# Nanobody swaps against a Streptomyces MmpS protein

A phenylalanine stands out from the threonines, serines and alanines that make up most of this site, a patch of β-strands on an MmpS family transport accessory protein from Streptomyces. The binder is a 121-residue nanobody, numbered sequentially rather than by an antibody scheme. All structures and outcomes here are model predictions, not experimental results.

Target sequence: MRYEVTGTAESVSIAYSTWQDGDQSTSQVTARSLPWTKEVTAKGFMKGATLGVTLGESGGEVACSVIVDDQPPRRATASGAFATATCSGS

Starting nanobody: QVQLVESGGRLVQTGGSLRLSCAASGDTSSIVQMGWFRQAPGKEREFVAAIIWALGVPYYADSVAGRFTISRDNAKNTVALQMNSLKPEDTAIYYCAAEAEGYDGGNVWYWGQGTQVTVSS

Computed backbone of the complex, before any changes:
């Protein structure tokens, strides 16, 4: 599966689901340039992935996407300072 | 519609600790994040800390990182802000805030009425 963040922000805070031995965990990263992409391997009882992106003080516009195999992408958008977009598979 | 009620603001001395609480009610299923902003006299409102609701992940302004901890109550729809090592610069009205999915495709911010925190030197 793949997480994507696109838009026109200077930096954004990104949080996303990962899996270890079937257990769901969360990773965080600050992206200083867009687009940002991450591929993860889902294991166990994964039903949907969650991707959160939060704009900083400077604002901007972002879109998140969660792409799982051959399913349609799950997308959301956010704009403005500190706004959050959340994309989840279920 | 989301309603937010803050509590816990009071006068404390420099180096002290204080815990703020905020309870959300109404259409809480639409919340995407919840947290705290603050506004000192003569300054613009600034971000303090928030939790991304779907992931349970906290994030902080640089000015409070390491001193403040935001947490989510297991009873749900409540966030708390633990403020340690308080400084006079932390004096402000602290507002609980929530960003929620709007009915017409945009997100909406909801705000509490604010709770005063005063840190004496």
């Amino acid at each position: 599966m793949r997480y994507e963040v696109t838009g026109t922000a200077e930096s954004v805070s990104i949080a996303y689901s990962t899996w270890q031995d079937g257990d769901q965990s969360t990773s965080q990263v600050t992206a200083r340039s867009l687009p940002w992409t991450k591929e993860v391997t889902a294991k166990g009882f994964m039903k949907g992935a969650t991707l959160g992106v939060t704009l900083g003080e400077s604002g901007g516009e972002v879109a998140c996407s969660v792409i799982v195999d051959d399913q349609p992408p799950r997308r959301a958008t956010a704009s403005g300072a500190f706004a959050t977009a959340t994309c989840s598979g279920s | 519609q989301v309603q937010l009620v803050e509590s816990g603001g009071r006068l404390v001395q420099t180096g002290g600790s204080l815990r703020l609480s905020c309870a959300a009610s109404g259409d809480t299923s639409s919340i995407v994040q919840m947290g705290w902003f603050r506004q000192a006299p003569g300054k613009e409102r600034e971000f303090v800390a928030a939790i991304i609701w779907a992931l349970g992940v906290p994030y902080y302004a640089d000015s409070v990182a390491g001193r403040f901890t935001i947490s989510r109550d297991n009873a749900k729809n409540t966030v708390a802000l633990q403020m340690n090592s308080l400084k006079p610069e932390d004096t402000a009205i602290y507002y609980c805030a929530a960003e929620a999915e709007g009915y017409d495709g945009g997100n909406v911010w909801y705000w509490g009425q604010g709770t005063q925190v005063t840190v004496s030197s």

At the start, the binder's CDR2 lies against target A15, Y16, T26, Q28, T50 and T54. CDR1 and CDR3 meet target F82, A83 and T84, and framework residues F37 and F47 also rest on F82. Each candidate makes one swap in the baseline, the best design so far.

## Candidate 1: V57->L

Q: Binder V57, in CDR2, rests against target A15, T26 and Q28. Is the V57->L variant predicted to bind more weakly than the baseline, or more strongly?

A: Much more weakly, the model predicts. No reliable binding pose emerges. Leucine reaches farther than valine and may not fit this space.

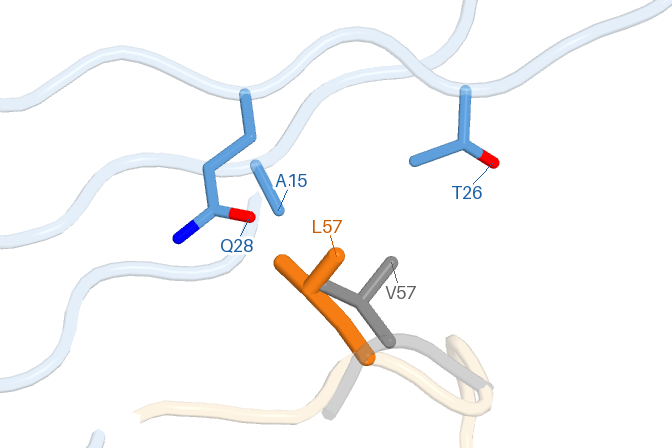
V57->L beside target A15, T26 and Q28, with the old side chain gray, the new one orange and target residues blue. In every panel, a dashed line is a polar contact in that particular model; only those that persist from model to model count as bonds in the text.

## Candidate 2: G102->L

Q: Binder G102, in CDR3, has no lasting contact with the target. Would G102->L be expected to compromise the binder's hold?

A: Unlikely; the predicted hold stays about the same. Leucine finds no steady partner either, so its added surface presumably goes unused. Glycine stays.

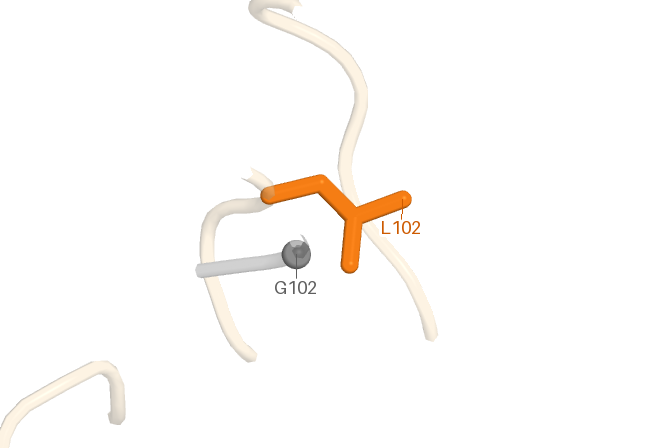
G102->L, with no target residue close enough to draw.

## Candidate 3: L55->A

Q: Binder L55, in CDR2, nestles against target A15, Y16 and T50. Is L55->A better, worse or a tie?

A: Worse by far, in the prediction. The binder can no longer be placed with confidence. A lone methyl group probably leaves this patch uncovered.

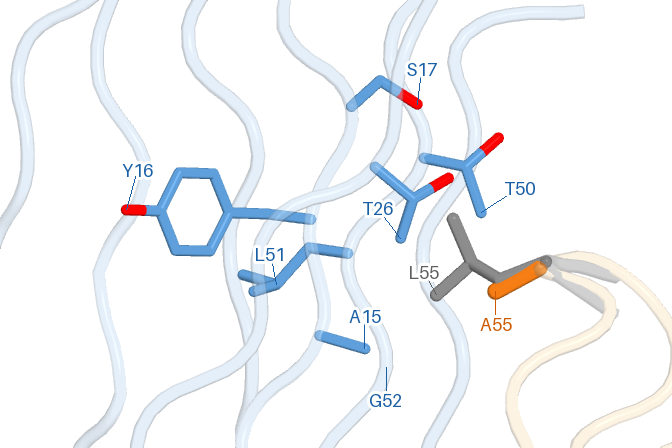
L55->A laid onto the earlier design's pose, near target A15, Y16 and T50.

## Candidate 4: N107->H

Q: Binder N107, in CDR3, hydrogen-bonds to the backbone of target T84. Is the N107->H variant expected to bind more weakly or more strongly?

A: Probably neither; the two are predicted to be roughly equal. Histidine only grazes target T77 and T84, suggesting that the lost bond contributes little. Asparagine stays.

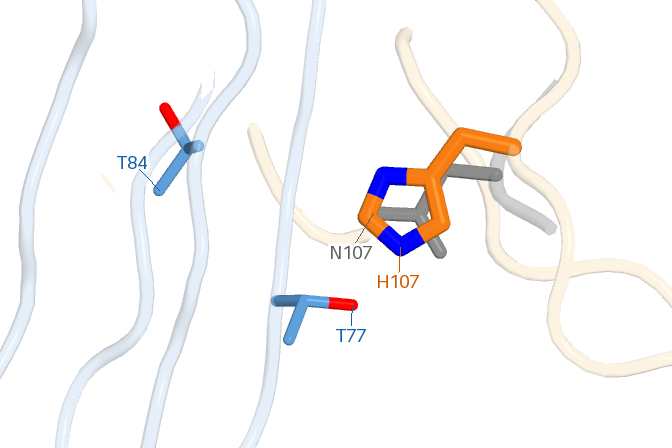
N107->H near target T77 and T84.

## Candidate 5: Q33->Y

Q: Binder Q33, in CDR1, lies against target T84 and hydrogen-bonds to it and to the F82 backbone. Would Q33->Y loosen the modelled hold?

A: Yes, severely, the model predicts. The pose becomes uncertain. A rigid ring probably cannot place a polar group where glutamine's amide sits.

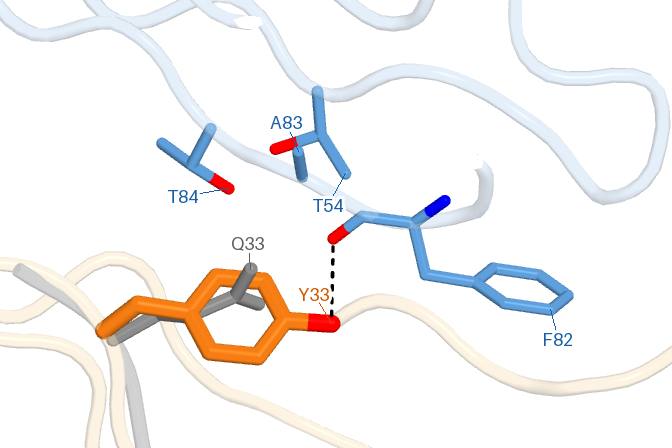
Q33->Y among target T54, F82, A83 and T84.

## Candidate 6: Y59->N

Q: Binder Y59, in CDR2, leans on target T54. Does Y59->N rate as better, worse or a tie?

A: Better, as modelled. Asparagine hydrogen-bonds to target S13, Q28 and T54, although binder W109 loses contact with F82. An amide both donates and accepts hydrogen bonds, which likely suits this polar cluster better than a ring does. N59 joins the baseline.

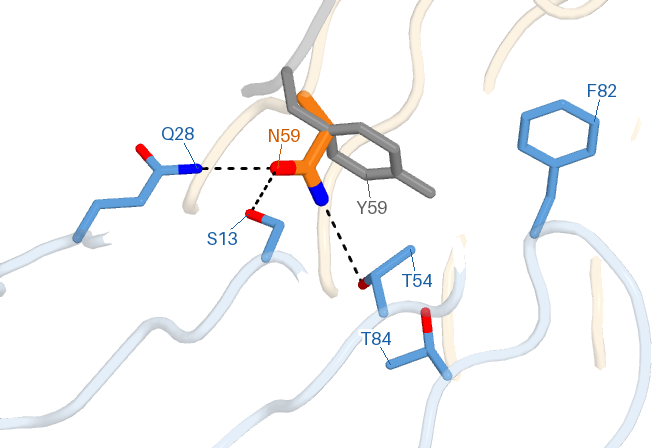
Y59->N with target S13, Q28 and T54.

## Candidate 7: V32->I

Q: Binder V32, in CDR1, sits against target T84. Would V32->I weaken predicted binding or strengthen it?

A: Strengthen it, most likely. Isoleucine touches the same threonine, so no new partner explains the computed gain. Its extra carbon may fill the space more snugly. I32 is carried forward alongside N59.

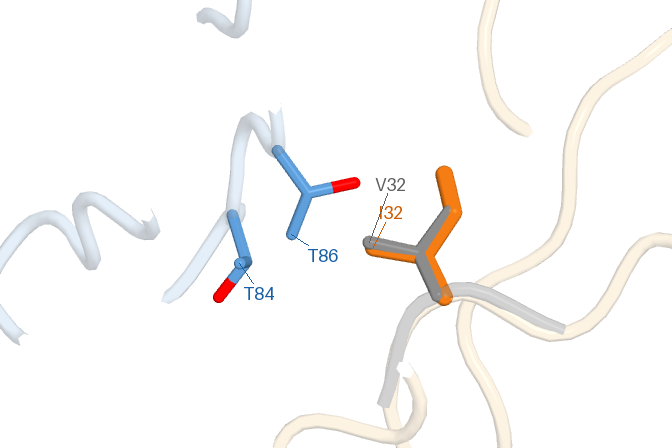
V32->I near target T84 and T86.

## Candidate 8: E99->P

Q: Binder E99, in CDR3, contacts target A83 and hydrogen-bonds to the T84 backbone. Would E99->P be expected to compromise the hold?

A: Yes, and the predicted loss is large. The model settles on no dependable pose. Proline lacks a polar side chain and a backbone NH, and may also distort the base of the loop.

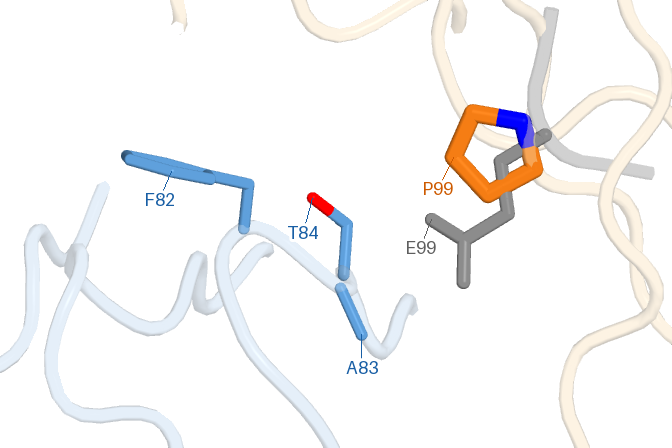
E99->P beside target F82, A83 and T84.

## Candidate 9: L55->N

Q: In the current baseline, binder L55 touches target A15 and T50. Is L55->N better, worse or a tie?

A: Much worse, by prediction. Asparagine merely brushes target A15, T50 and G52. It is close to leucine in size, so the likely trouble is a polar amide facing methyl groups.

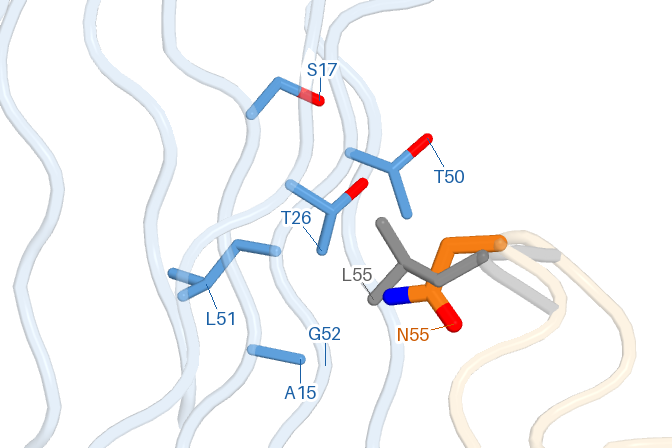
L55->N near target A15, T50 and G52.

## Candidate 10: I52->N

Q: Binder I52, in CDR2, presses against target T84. Is the I52->N variant predicted to bind more weakly or more strongly?

A: Far more weakly, as modelled. Asparagine only skims target G52, T84 and T86. Binder V57 also loses target T26, and N59 loses its bond to T54. Isoleucine's nonpolar bulk probably helps seat the whole loop.

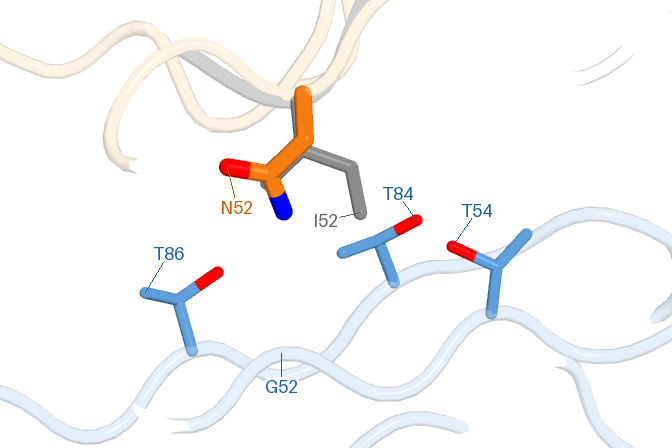
I52->N among target G52, T54, T84 and T86.

## Candidate 11: Q33->Y

Q: With N59 and I32 in place, binder Q33 still hydrogen-bonds to target T84 and the F82 backbone. Would Q33->Y compromise this baseline's predicted hold?

A: Yes, the hold is expected to weaken. This time tyrosine settles against target T54 and T84, but without glutamine's hydrogen bonds. Binder I52 shifts from T84 to target G52, and N59 loses its bond to T54. Binder E99 gains packing and a hydrogen bond with T84, apparently too little to compensate.

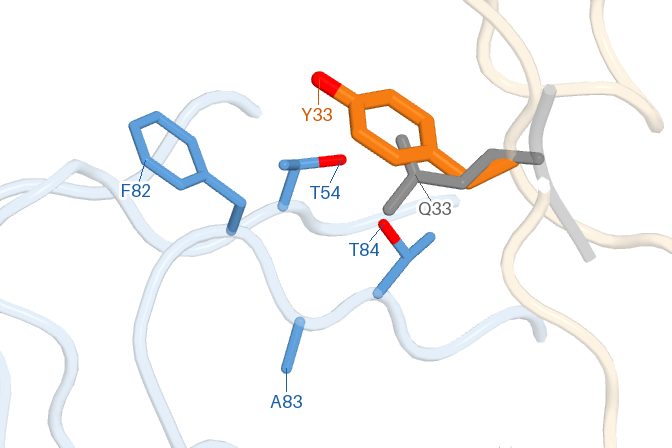
Q33->Y in the updated baseline, beside target T54, F82 and T84.

## Candidate 12: N59->K

Q: Binder N59 hydrogen-bonds to target S13, Q28 and T54. Would you tag N59->K better, worse or a tie?

A: Worse, by a wide computed margin. Lysine lies against T54 and makes none of those bonds. It is probably too long for this cluster, and its charged tip cannot accept a hydrogen bond.

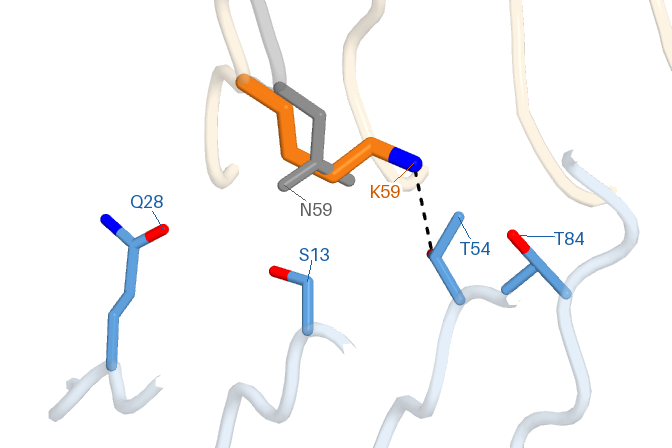
N59->K with target S13, Q28 and T54.

## Candidate 13: I32->Y

Q: Binder I32 rests on target T84. Would I32->Y make predicted binding weaker or stronger?

A: Much weaker, the model suggests. Tyrosine keeps no consistent contact with the target. A spot that takes valine or isoleucine seems too confined for an aromatic ring.

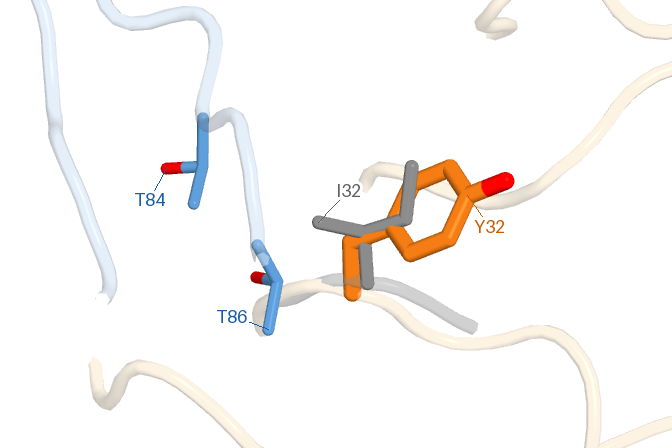
I32->Y near target T84 and T86.

## Candidate 14: E99->W

Q: Binder E99 meets target A83 and bonds to the T84 backbone. Would E99->W loosen the modelled hold?

A: Yes, it likely would. Yet tryptophan lies against A83 and T84 and still bonds to that backbone, while binder W109 regains target F82. The contacts do not explain the predicted decline.

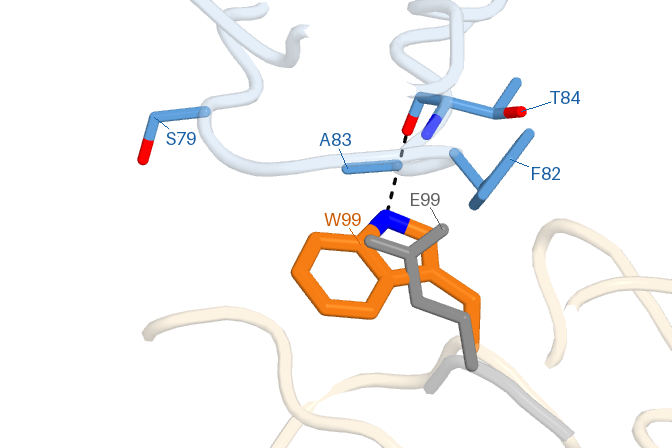
E99->W beside target F82, A83 and T84.

## Candidate 15: N59->S

Q: Binder N59 links target S13, Q28 and T54 through hydrogen bonds. Is N59->S better, worse or a tie?

A: Predicted to be far worse. Serine holds no steady contact with the target. It is polar, but probably too short to span these partners.

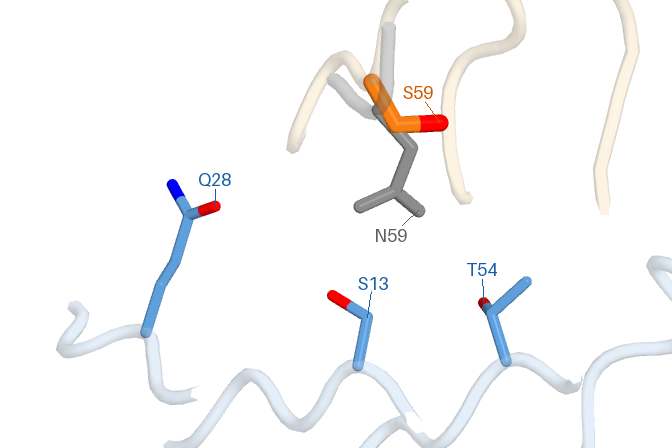
N59->S near target S13, Q28 and T54.

## Candidate 16: Q33->L

Q: Binder Q33 bonds to the target's F82 backbone and to T84, which it also lies against. Is the Q33->L variant expected to bind more weakly or more strongly?

A: Much more weakly, by prediction. Leucine still touches T84, but its side chain cannot hydrogen-bond. Binder V57 loses target T26 and N59 loses its bond to T54, while I52 gains target G52 and E99 gains packing and a bond with T84. Together with the tyrosine results, this points to the amide as the important feature.

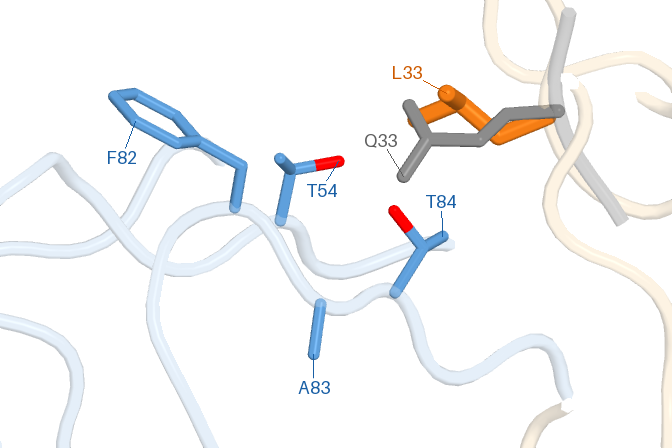
Q33->L among target T54, F82, A83 and T84.

## Candidate 17: L55->F

Q: Binder L55 sits on target A15 and T50. Would L55->F be expected to compromise the hold?

A: Yes, badly, according to the prediction. Phenylalanine keeps both partners and adds target L51 and G52, so lost contacts are not the explanation. The broad ring may simply fit this patch poorly.

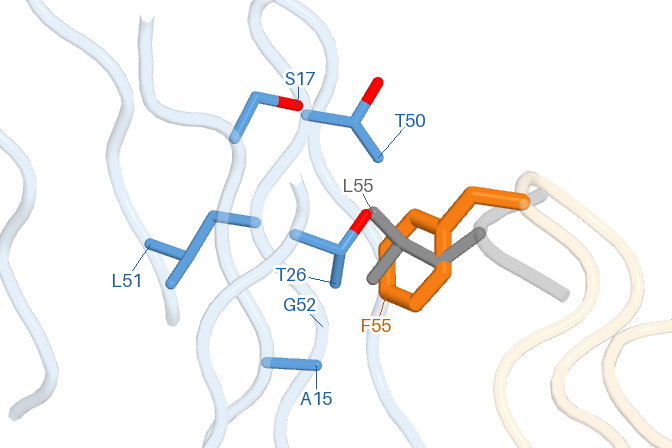
L55->F with target A15, T50, L51 and G52.

## Candidate 18: L55->I

Q: Binder L55 again starts against target A15 and T50. Does L55->I come out better, worse or tied?

A: Better, as computed. Isoleucine keeps those contacts and also reaches target Y16 and T26. It matches leucine in size and hydrophobicity, so branching nearer the backbone probably gives the closer fit. I55 enters the baseline.

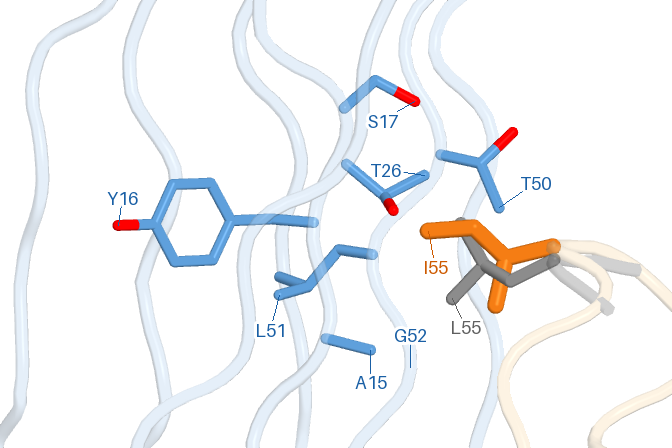
L55->I with target A15, Y16, T26 and T50.

## The resulting design

The best design is candidate 18, which carries V32->I, L55->I and Y59->N. It is predicted to be far better than the start, and its modelled interface is moderately confident.

Final nanobody: QVQLVESGGRLVQTGGSLRLSCAASGDTSSIIQMGWFRQAPGKEREFVAAIIWAIGVPNYADSVAGRFTISRDNAKNTVALQMNSLKPEDTAIYYCAAEAEGYDGGNVWYWGQGTQVTVSS

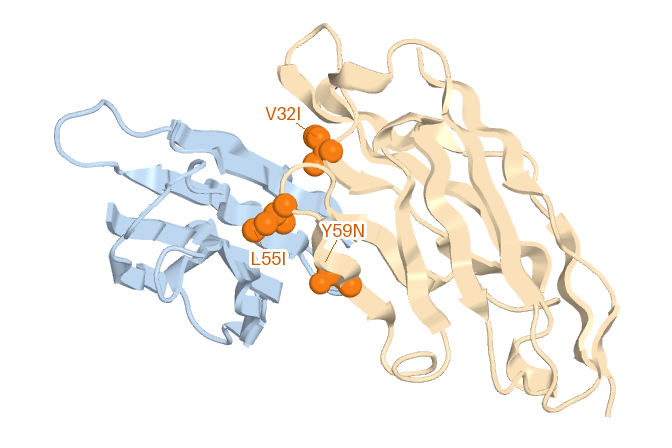
The final complex, with the target pale blue, the binder pale orange and the side chains changed from the start as orange spheres.

## What this target wants

The predictions favor compact, β-branched hydrophobic side chains against the target's alanine and threonines. In the binder, these are I32 and I52 on target T84, I55 on A15, Y16, T26 and T50, and V57 on A15, T26 and Q28. Position 55 shows how narrow the preference is: isoleucine improves on leucine, while smaller, polar and aromatic replacements all fare far worse.

Where the target offers hydrogen-bond partners, the predictions favor amides of the right reach: binder Q33 for T84 and the F82 backbone, and N59 for S13, Q28 and T54. Binder E99, against A83 and the T84 backbone, does better than either replacement tried.

Binder F37 and F47 on target F82, A54 on T86, and the P58 backbone bond to Q28 complete the modelled interface, though no swap tests them. The swaps at binder positions 102 and 107 make little difference.

The predictions argue against aromatic rings at binder positions 32, 33, 55, 59 and 99, asparagine at 52 or 55, alanine at 55, leucine at 33 or 57, lysine or serine at 59, and proline at 99. On this surface, close fit and well-placed hydrogen bonds appear to matter more than added bulk.